Scientist: An aspartate sits between a glycine and a tyrosine in a loop of our target, an MBL fold metallo-hydrolase from a Marinimicrobia bacterium, and a nanobody is modelled against it. Numbering runs sequentially along each chain.

The target sequence is: MTPKITPTVDHWLNTGELKVGDFLIQCVETPGHTPGGTCLVINDHVFTGDTIFAGSVGRTDLPGGDWNTLCESLVKAMKEIPGDYILHPGHGLHTTLKNEMLKNPFLIPLLKRVNS

The starting nanobody is: QVQLVESGGGLVQAGGSLRLSCAASGRTSSRYAMGWFRQAPGKEREFVAAIRRIGGRTYYADSVKGRFTISRDNAKNTVYLQMNSLKPEDTAVYYCAALRNNLYTVETPENYNYWGQGTQVTVSS

Structure prediction before any mutation:
Amino acid sequence: MTPKITPTVDHWLNTGELKVGDFLIQCVETPGHTPGGTCLVINDHVFTGDTIFAGSVGRTDLPGGDWNTLCESLVKAMKEIPGDYILHPGHGLHTTLKNEMLKNPFLIPLLKRVNS
Amino acid sequence: QVQLVESGGGLVQAGGSLRLSCAASGRTSSRYAMGWFRQAPGKEREFVAAIRRIGGRTYYADSVKGRFTISRDNAKNTVYLQMNSLKPEDTAVYYCAALRNNLYTVETPENYNYWGQGTQVTVSS
Repeated sequence: MTPKITPTVDHWLNTGELKVGDFLIQCVETPGHTPGGTCLVINDHVFTGDTIFAGSVGRTDLPGGDWNTLCESLVKAMKEIPGDYILHPGHGLHTTLKNEMLKNPFLIPLLKRVNS
Repeated sequence: QVQLVESGGGLVQAGGSLRLSCAASGRTSSRYAMGWFRQAPGKEREFVAAIRRIGGRTYYADSVKGRFTISRDNAKNTVYLQMNSLKPEDTAVYYCAALRNNLYTVETPENYNYWGQGTQVTVSS
């Protein structure tokens, strides 16, 4: 479903991208904690909400949560988001995917799926 | 399968400019980082520049910073290398490459999955 024109933005883009002046805001949909989970990418900064934290990931035991969906989202994020971009979680310390694939016990088991 | 086709190489005098293009075709992902590498005779392939698709961050070897500019046209799935103030030591075969795994560093040629055939750049003094 395509949104109608909104006066608060410069341009609506078809692929989950939003252009505001000279920079592009890109979305990576990452459901699993909630069905609407999304990471926002602005330059080399990524706002991960409750998808990825330093050393942890979002919980999936609340209504709308699903562990298998979150794992698919984490694999997608590791494929799409550069490992050296700075992650800003909804709470806790900022980090990078490069750091998290070395230390995060929830991401390490998924690395084989990223390389295939 | 991804296919990469470089163009724009040639002979140029020192101080001159060239623009290389790399067109990607086949099953190309908009998530792939794109890189330029070069190899002079008798030397190992060396990193020149790279650009991430998402977020658009650029990376340059120290030897080309300020002289070379990498850019990407996402609609055309094409990457460009604008080479200014060319020097004889820039003479090499230039290769375009695609890096599938965004977790990997862009400077390491062994991380890249797909390679073009190369285009010769010769800078005369």

Colleague: That aspartate is the target's Asp84, which faces the binder's CDR2. All structures and binding effects here come from computation, not experiment.

Scientist: What happens in the first trial, with the binder's Pro109 changed to Glu?

Colleague: Predicted affinity rises, and this becomes the best design so far. Neither residue keeps hold of the target from this CDR3 position, so the contacts don't explain the gain.

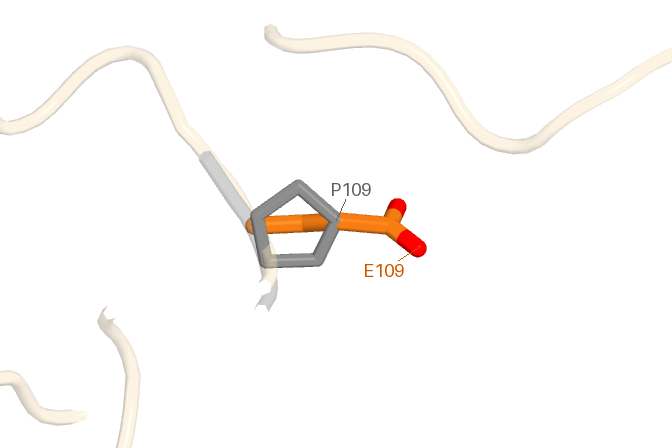
Pro109 to Glu, with the old side chain gray and the new one orange; target residues, blue in close-ups, are too distant to appear. Here and below, any dashes link polar atoms that lie close in one sampled model; the discussion ignores those that don't recur across predictions.

Scientist: Building on that, what about Gly55 to Phe in CDR2?

Colleague: Predicted binding is much weaker. The glycine's backbone hydrogen-bonds to the target's Gln26, on a strand, and with phenylalanine the binder has no reliable placement. The ring may not fit, or the turn may need glycine's flexibility.

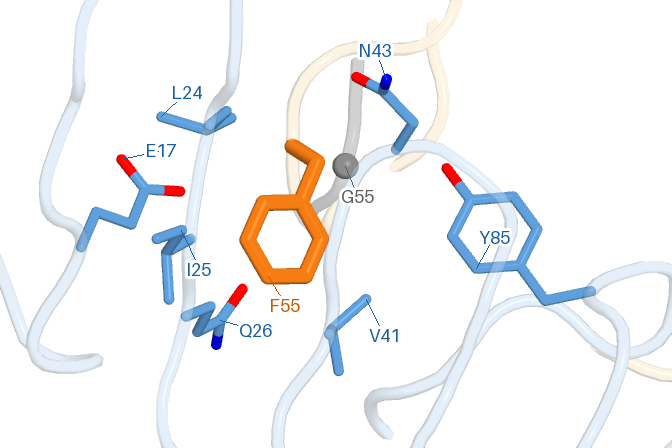
Gly55 to Phe, with target residues including Gln26, Val41 and Tyr85.

Scientist: And Arg52 to Trp, in the same loop?

Colleague: That is predicted to be very damaging. Arginine lies against the target's Pro82 and Tyr85 and forms a salt bridge with Asp84, while the tryptophan variant yields no trustworthy complex. A rigid, neutral ring probably cannot replace a flexible chain with a positive tip.

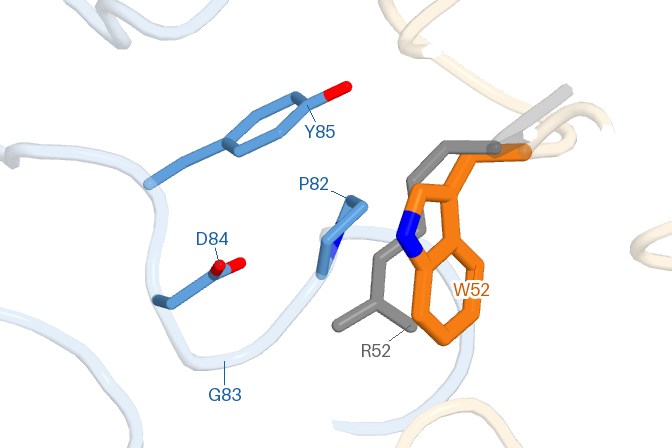
Arg52 to Trp, beside the target's Pro82, Gly83, Asp84 and Tyr85.

Scientist: How does Thr105 to Asp fare in CDR3?

Colleague: Predicted binding is stronger, and the change is carried forward. Threonine only grazes the target's Lys98, on a helix, whereas aspartate forms a salt bridge with it. The opposite charges may contribute to the gain.

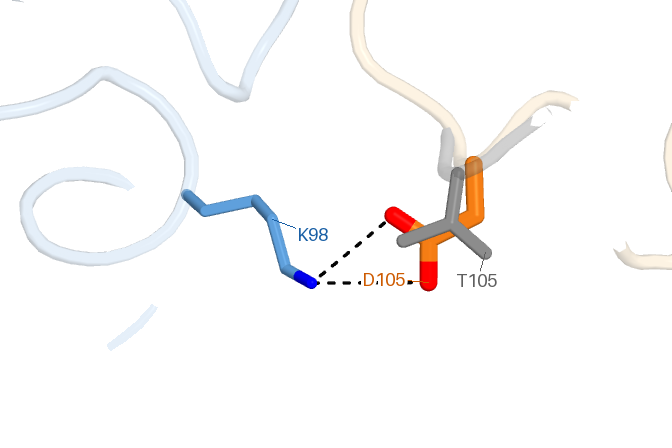
Thr105 to Asp, with the target's Lys98.

Scientist: Next door, what does Tyr104 to Met do?

Colleague: Predicted affinity falls sharply. Tyrosine hydrogen-bonds to the target's Asn115, and methionine, which lacks the ring and hydroxyl, finds no lasting partner. The binder also loses a salt bridge from its Arg31 to the target's Glu80 and a backbone hydrogen bond from its Asn102 to Lys79, so the disturbance seems to spread.

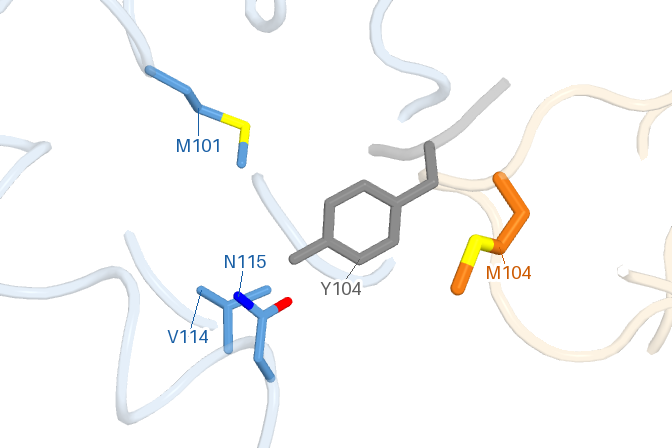
Tyr104 to Met, near the target's Met101, Val114 and Asn115.

Scientist: What if Asn102 itself changes to Val?

Colleague: Predicted binding is far weaker. This CDR3 asparagine sits where a target helix runs into the loop. It rests against Glu80 and Pro82, pairs backbone to backbone with Lys79 and Gly83, and also hydrogen-bonds to the backbone of Lys79 and Glu80. Valine touches that stretch but makes none of those bonds, and the binder's Arg31 and Arg52 lose their salt bridges. Nonpolar contact appears to be a poor substitute here.

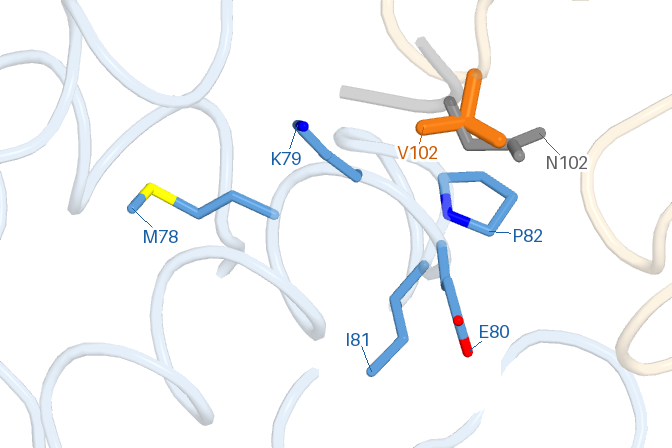
Asn102 to Val, against the target stretch from Met78 to Pro82.

Scientist: Back at position 105, what about Asp105 to Gly?

Colleague: It is predicted to be tolerated, with about the same binding, and the best design so far keeps aspartate. Glycine gives up the salt bridge to the target's Lys98, so that bridge seems dispensable. The earlier gain may owe something to removing threonine.

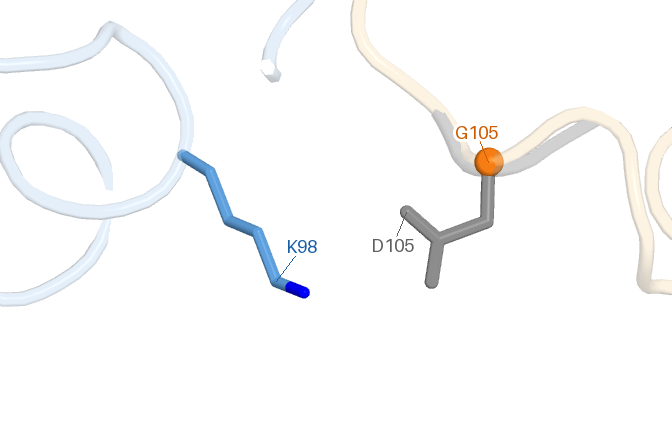
Asp105 to Gly, with the target's Lys98.

Scientist: And Asn102 to Phe?

Colleague: Predicted affinity falls steeply. In place of asparagine's hydrogen bonds to the target backbone, there is no dependable binding arrangement. As with valine, the amide is gone, and the ring may also crowd the site.

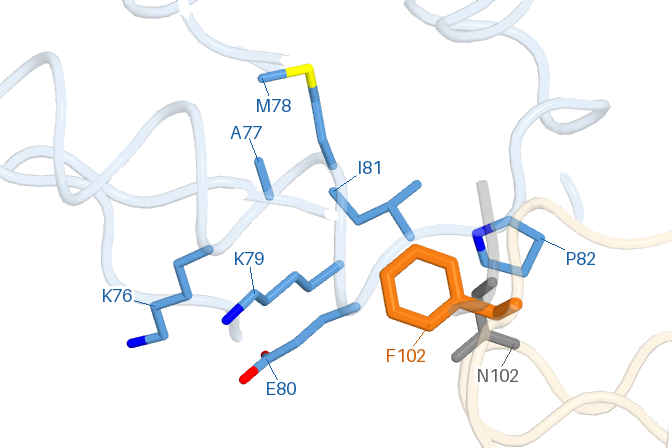
Asn102 to Phe, with the target stretch from Lys76 to Pro82.

Scientist: What comes of Arg53 to Trp in CDR2?

Colleague: That change is predicted to be advantageous, and it joins the best design so far. Both residues merely brush the target's Gln26, so the effect looks indirect. The binder's Tyr32, in CDR1, now leans on the target's Lys79 and Glu80, and its Asn101 meets Lys79. Meanwhile Arg31 loses its salt bridge to Glu80, and Asn102 gives up one of its bonds to the Lys79 backbone. Tryptophan may help the loops settle differently against that helix.

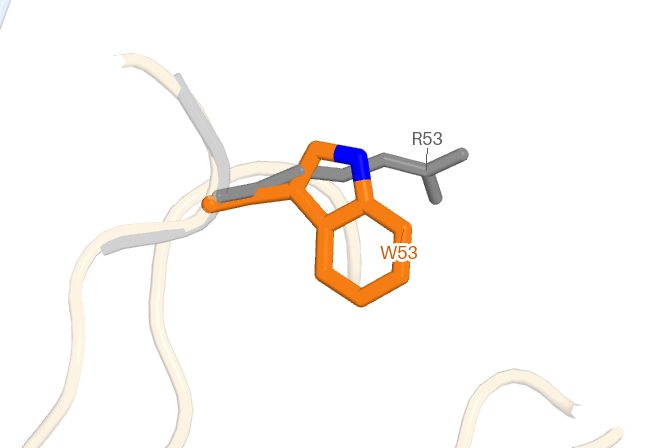
Arg53 to Trp, with no target residue near enough to be drawn.

Scientist: With that in place, how about Val106 to Ala?

Colleague: Predicted binding is essentially unchanged, and valine stays. Neither side chain engages the target consistently, which fits a CDR3 position outside the interface.

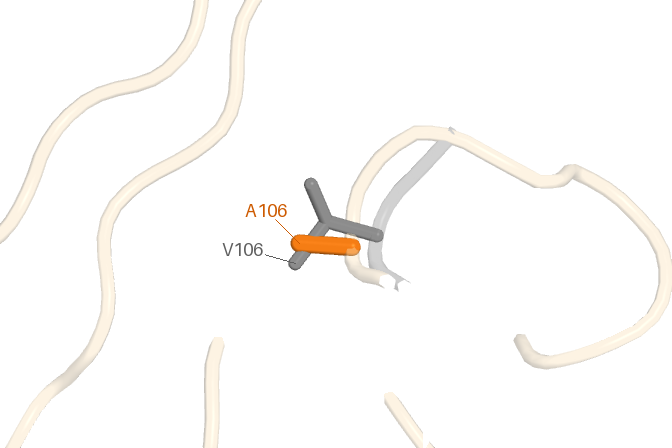
Val106 to Ala, with no target residue in range.

Scientist: What does the trial of Asn102 to Asp show?

Colleague: Predicted binding is much weaker. Aspartate keeps the backbone pairing with the target's Lys79 and Gly83 and still lies against Glu80 and Pro82, but the hydrogen bond to the Glu80 backbone disappears. The binder's Tyr32 also leaves the helix, and its Arg57 loses a backbone hydrogen bond to Tyr85. Aspartate has asparagine's shape but cannot donate a side-chain hydrogen bond, and it brings negative charge near Glu80. All three replacements suggest that the amide matters.

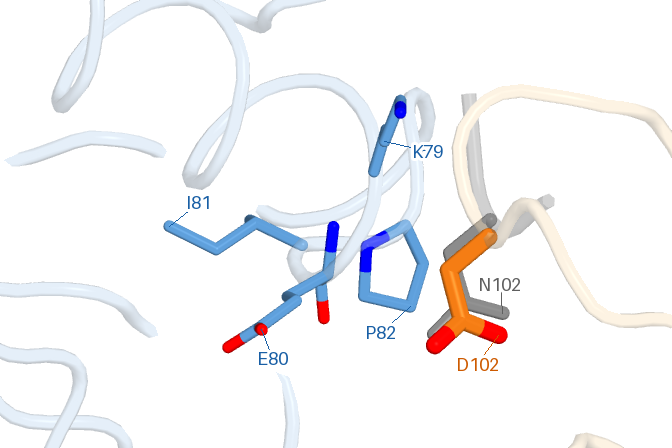
Asn102 to Asp, with the target's Lys79, Glu80, Ile81 and Pro82.

Scientist: And Tyr59 to Trp in CDR2?

Colleague: It is predicted to be highly damaging. Tyrosine touches and hydrogen-bonds to the target's Asp84, while tryptophan makes no persistent contact. The binder's Arg52 loses its hold on Asp84 and Tyr85, and Arg57 no longer lies against Asp44. New hydrogen bonds, from the binder's Trp53 to Gln26 and from its Asn74 to Glu17, don't compensate. The larger ring probably unsettles the group around Asp84.

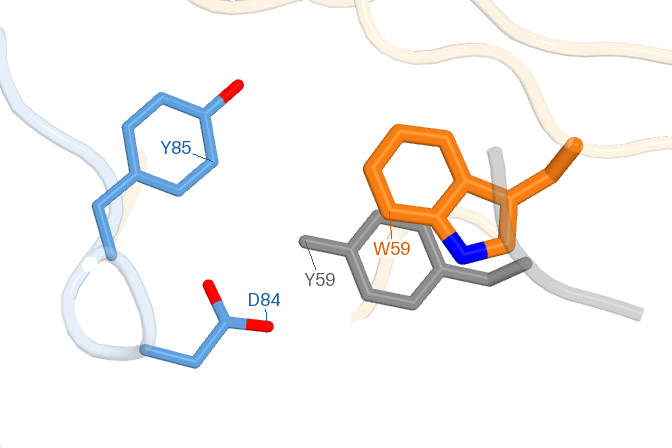
Tyr59 to Trp, beside the target's Asp84 and Tyr85.

Scientist: How does Tyr104 to Lys turn out?

Colleague: Predicted affinity drops a long way. Like methionine, lysine loses the hydrogen bond to the target's Asn115 and finds nothing steady instead. The binder's Asn101 bonds to Asn115, and its Arg31 and Asn102 regain their earlier links, but Tyr32 leaves the helix and Tyr59 no longer rests against Asp84. A flexible chain, charged or not, seems unable to stand in for tyrosine.

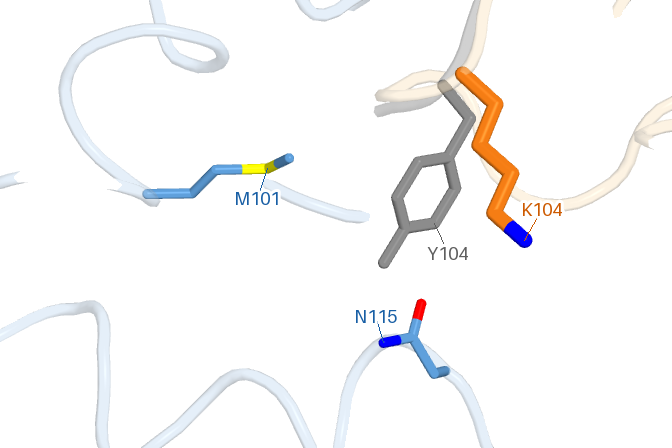
Tyr104 to Lys, near the target's Met101 and Asn115.

Scientist: What about Leu103 to Ile in CDR3?

Colleague: Predicted binding is far weaker. Leucine nestles against the target's helical Leu97 and Met101, but isoleucine loses both and the binder shifts. Its Asn102 gains contacts with Lys79 and Ile81, while Tyr32 loses the helix and Arg52 its salt bridge to Asp84. These side chains are equally large and similarly greasy, so branching next to the backbone is the likely problem.

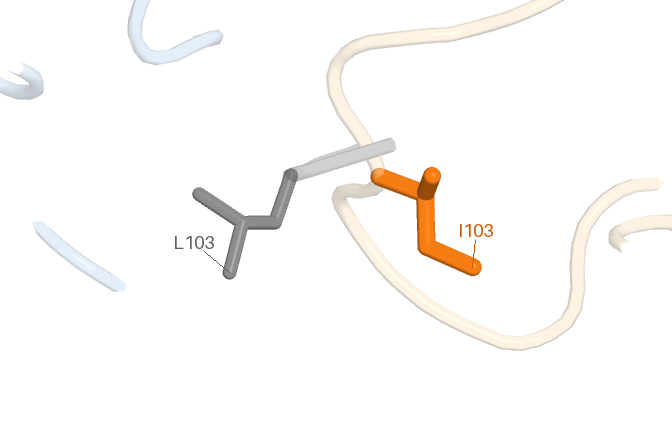
Leu103 to Ile, with the old binder laid onto the new pose and no target residue close enough to show.

Scientist: And Arg57 to His in CDR2?

Colleague: Predicted affinity falls. Histidine still lies against the target's Asp44 and Tyr85, but arginine's salt bridges to Asp44 and Asp84 are gone, as is the backbone hydrogen bond to Tyr85. A shorter, mostly neutral side chain presumably cannot span those acids.

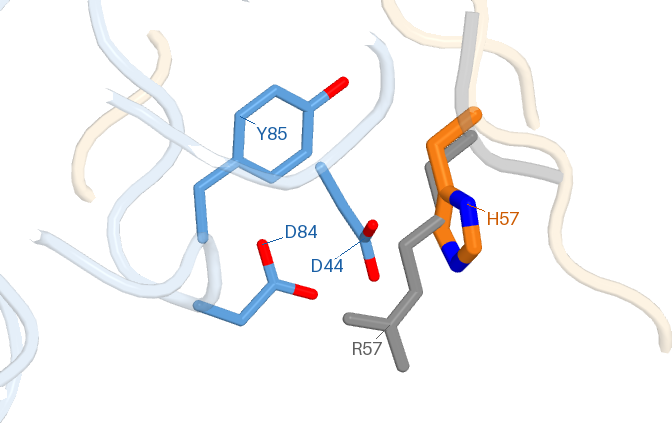
Arg57 to His, with the target's Asp44, Asp84 and Tyr85.

Scientist: What does Gly55 to Asp do?

Colleague: The change is predicted to be severely damaging. Where glycine bonds to the target's Gln26, aspartate leaves the binder without a credible position. Since phenylalanine does the same, tight space or backbone geometry is a likelier cause than charge alone.

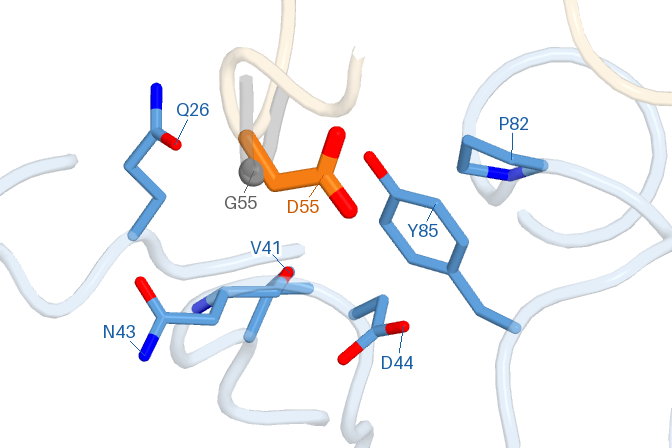
Gly55 to Asp, laid onto the earlier design's pose, with target residues including Gln26, Val41, Asp44 and Tyr85.

Scientist: Which design comes out best overall?

Colleague: The one combining Pro109 to Glu, Thr105 to Asp and Arg53 to Trp. Its predicted binding is far stronger than the starting design's, and its interface is modelled with confidence.

Its sequence is: QVQLVESGGGLVQAGGSLRLSCAASGRTSSRYAMGWFRQAPGKEREFVAAIRWIGGRTYYADSVKGRFTISRDNAKNTVYLQMNSLKPEDTAVYYCAALRNNLYDVETEENYNYWGQGTQVTVSS

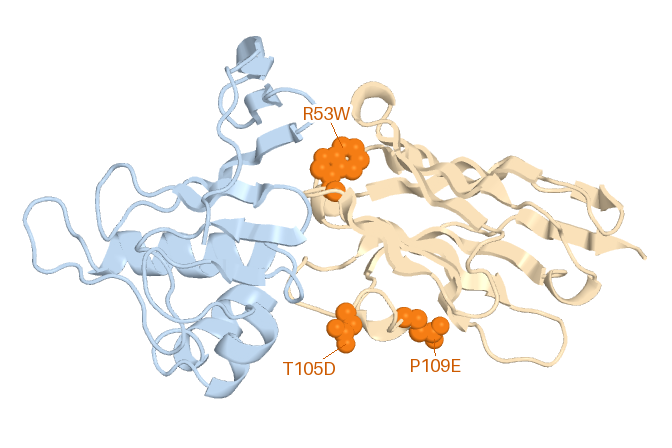
The final complex, with the target pale blue, the binder pale orange and the side chains that differ from the start as orange spheres.

Scientist: So what does this target want from a binder?

Colleague: In CDR2, the predictions favor long, positive side chains at 52 and 57 and a tyrosine at 59, gathered around the target's Asp84, with Arg57 also reaching Asp44. They favor glycine at 55, beside Gln26. The binder's Ile54 lies against Val41 and Pro82, though no trial changes it.

In CDR3, they favor asparagine's amide at 102 for the target backbone around Glu80, leucine at 103 for Leu97 and Met101, and tyrosine at 104 for Asn115. The predicted gains come from the margins, at 53, 105 and 109, and the salt bridge to Lys98 appears optional. The things to avoid are a side chain at 55, loss of charge at 52 or 57, flexible chains at 104, and even close look-alikes at 59, 102 and 103.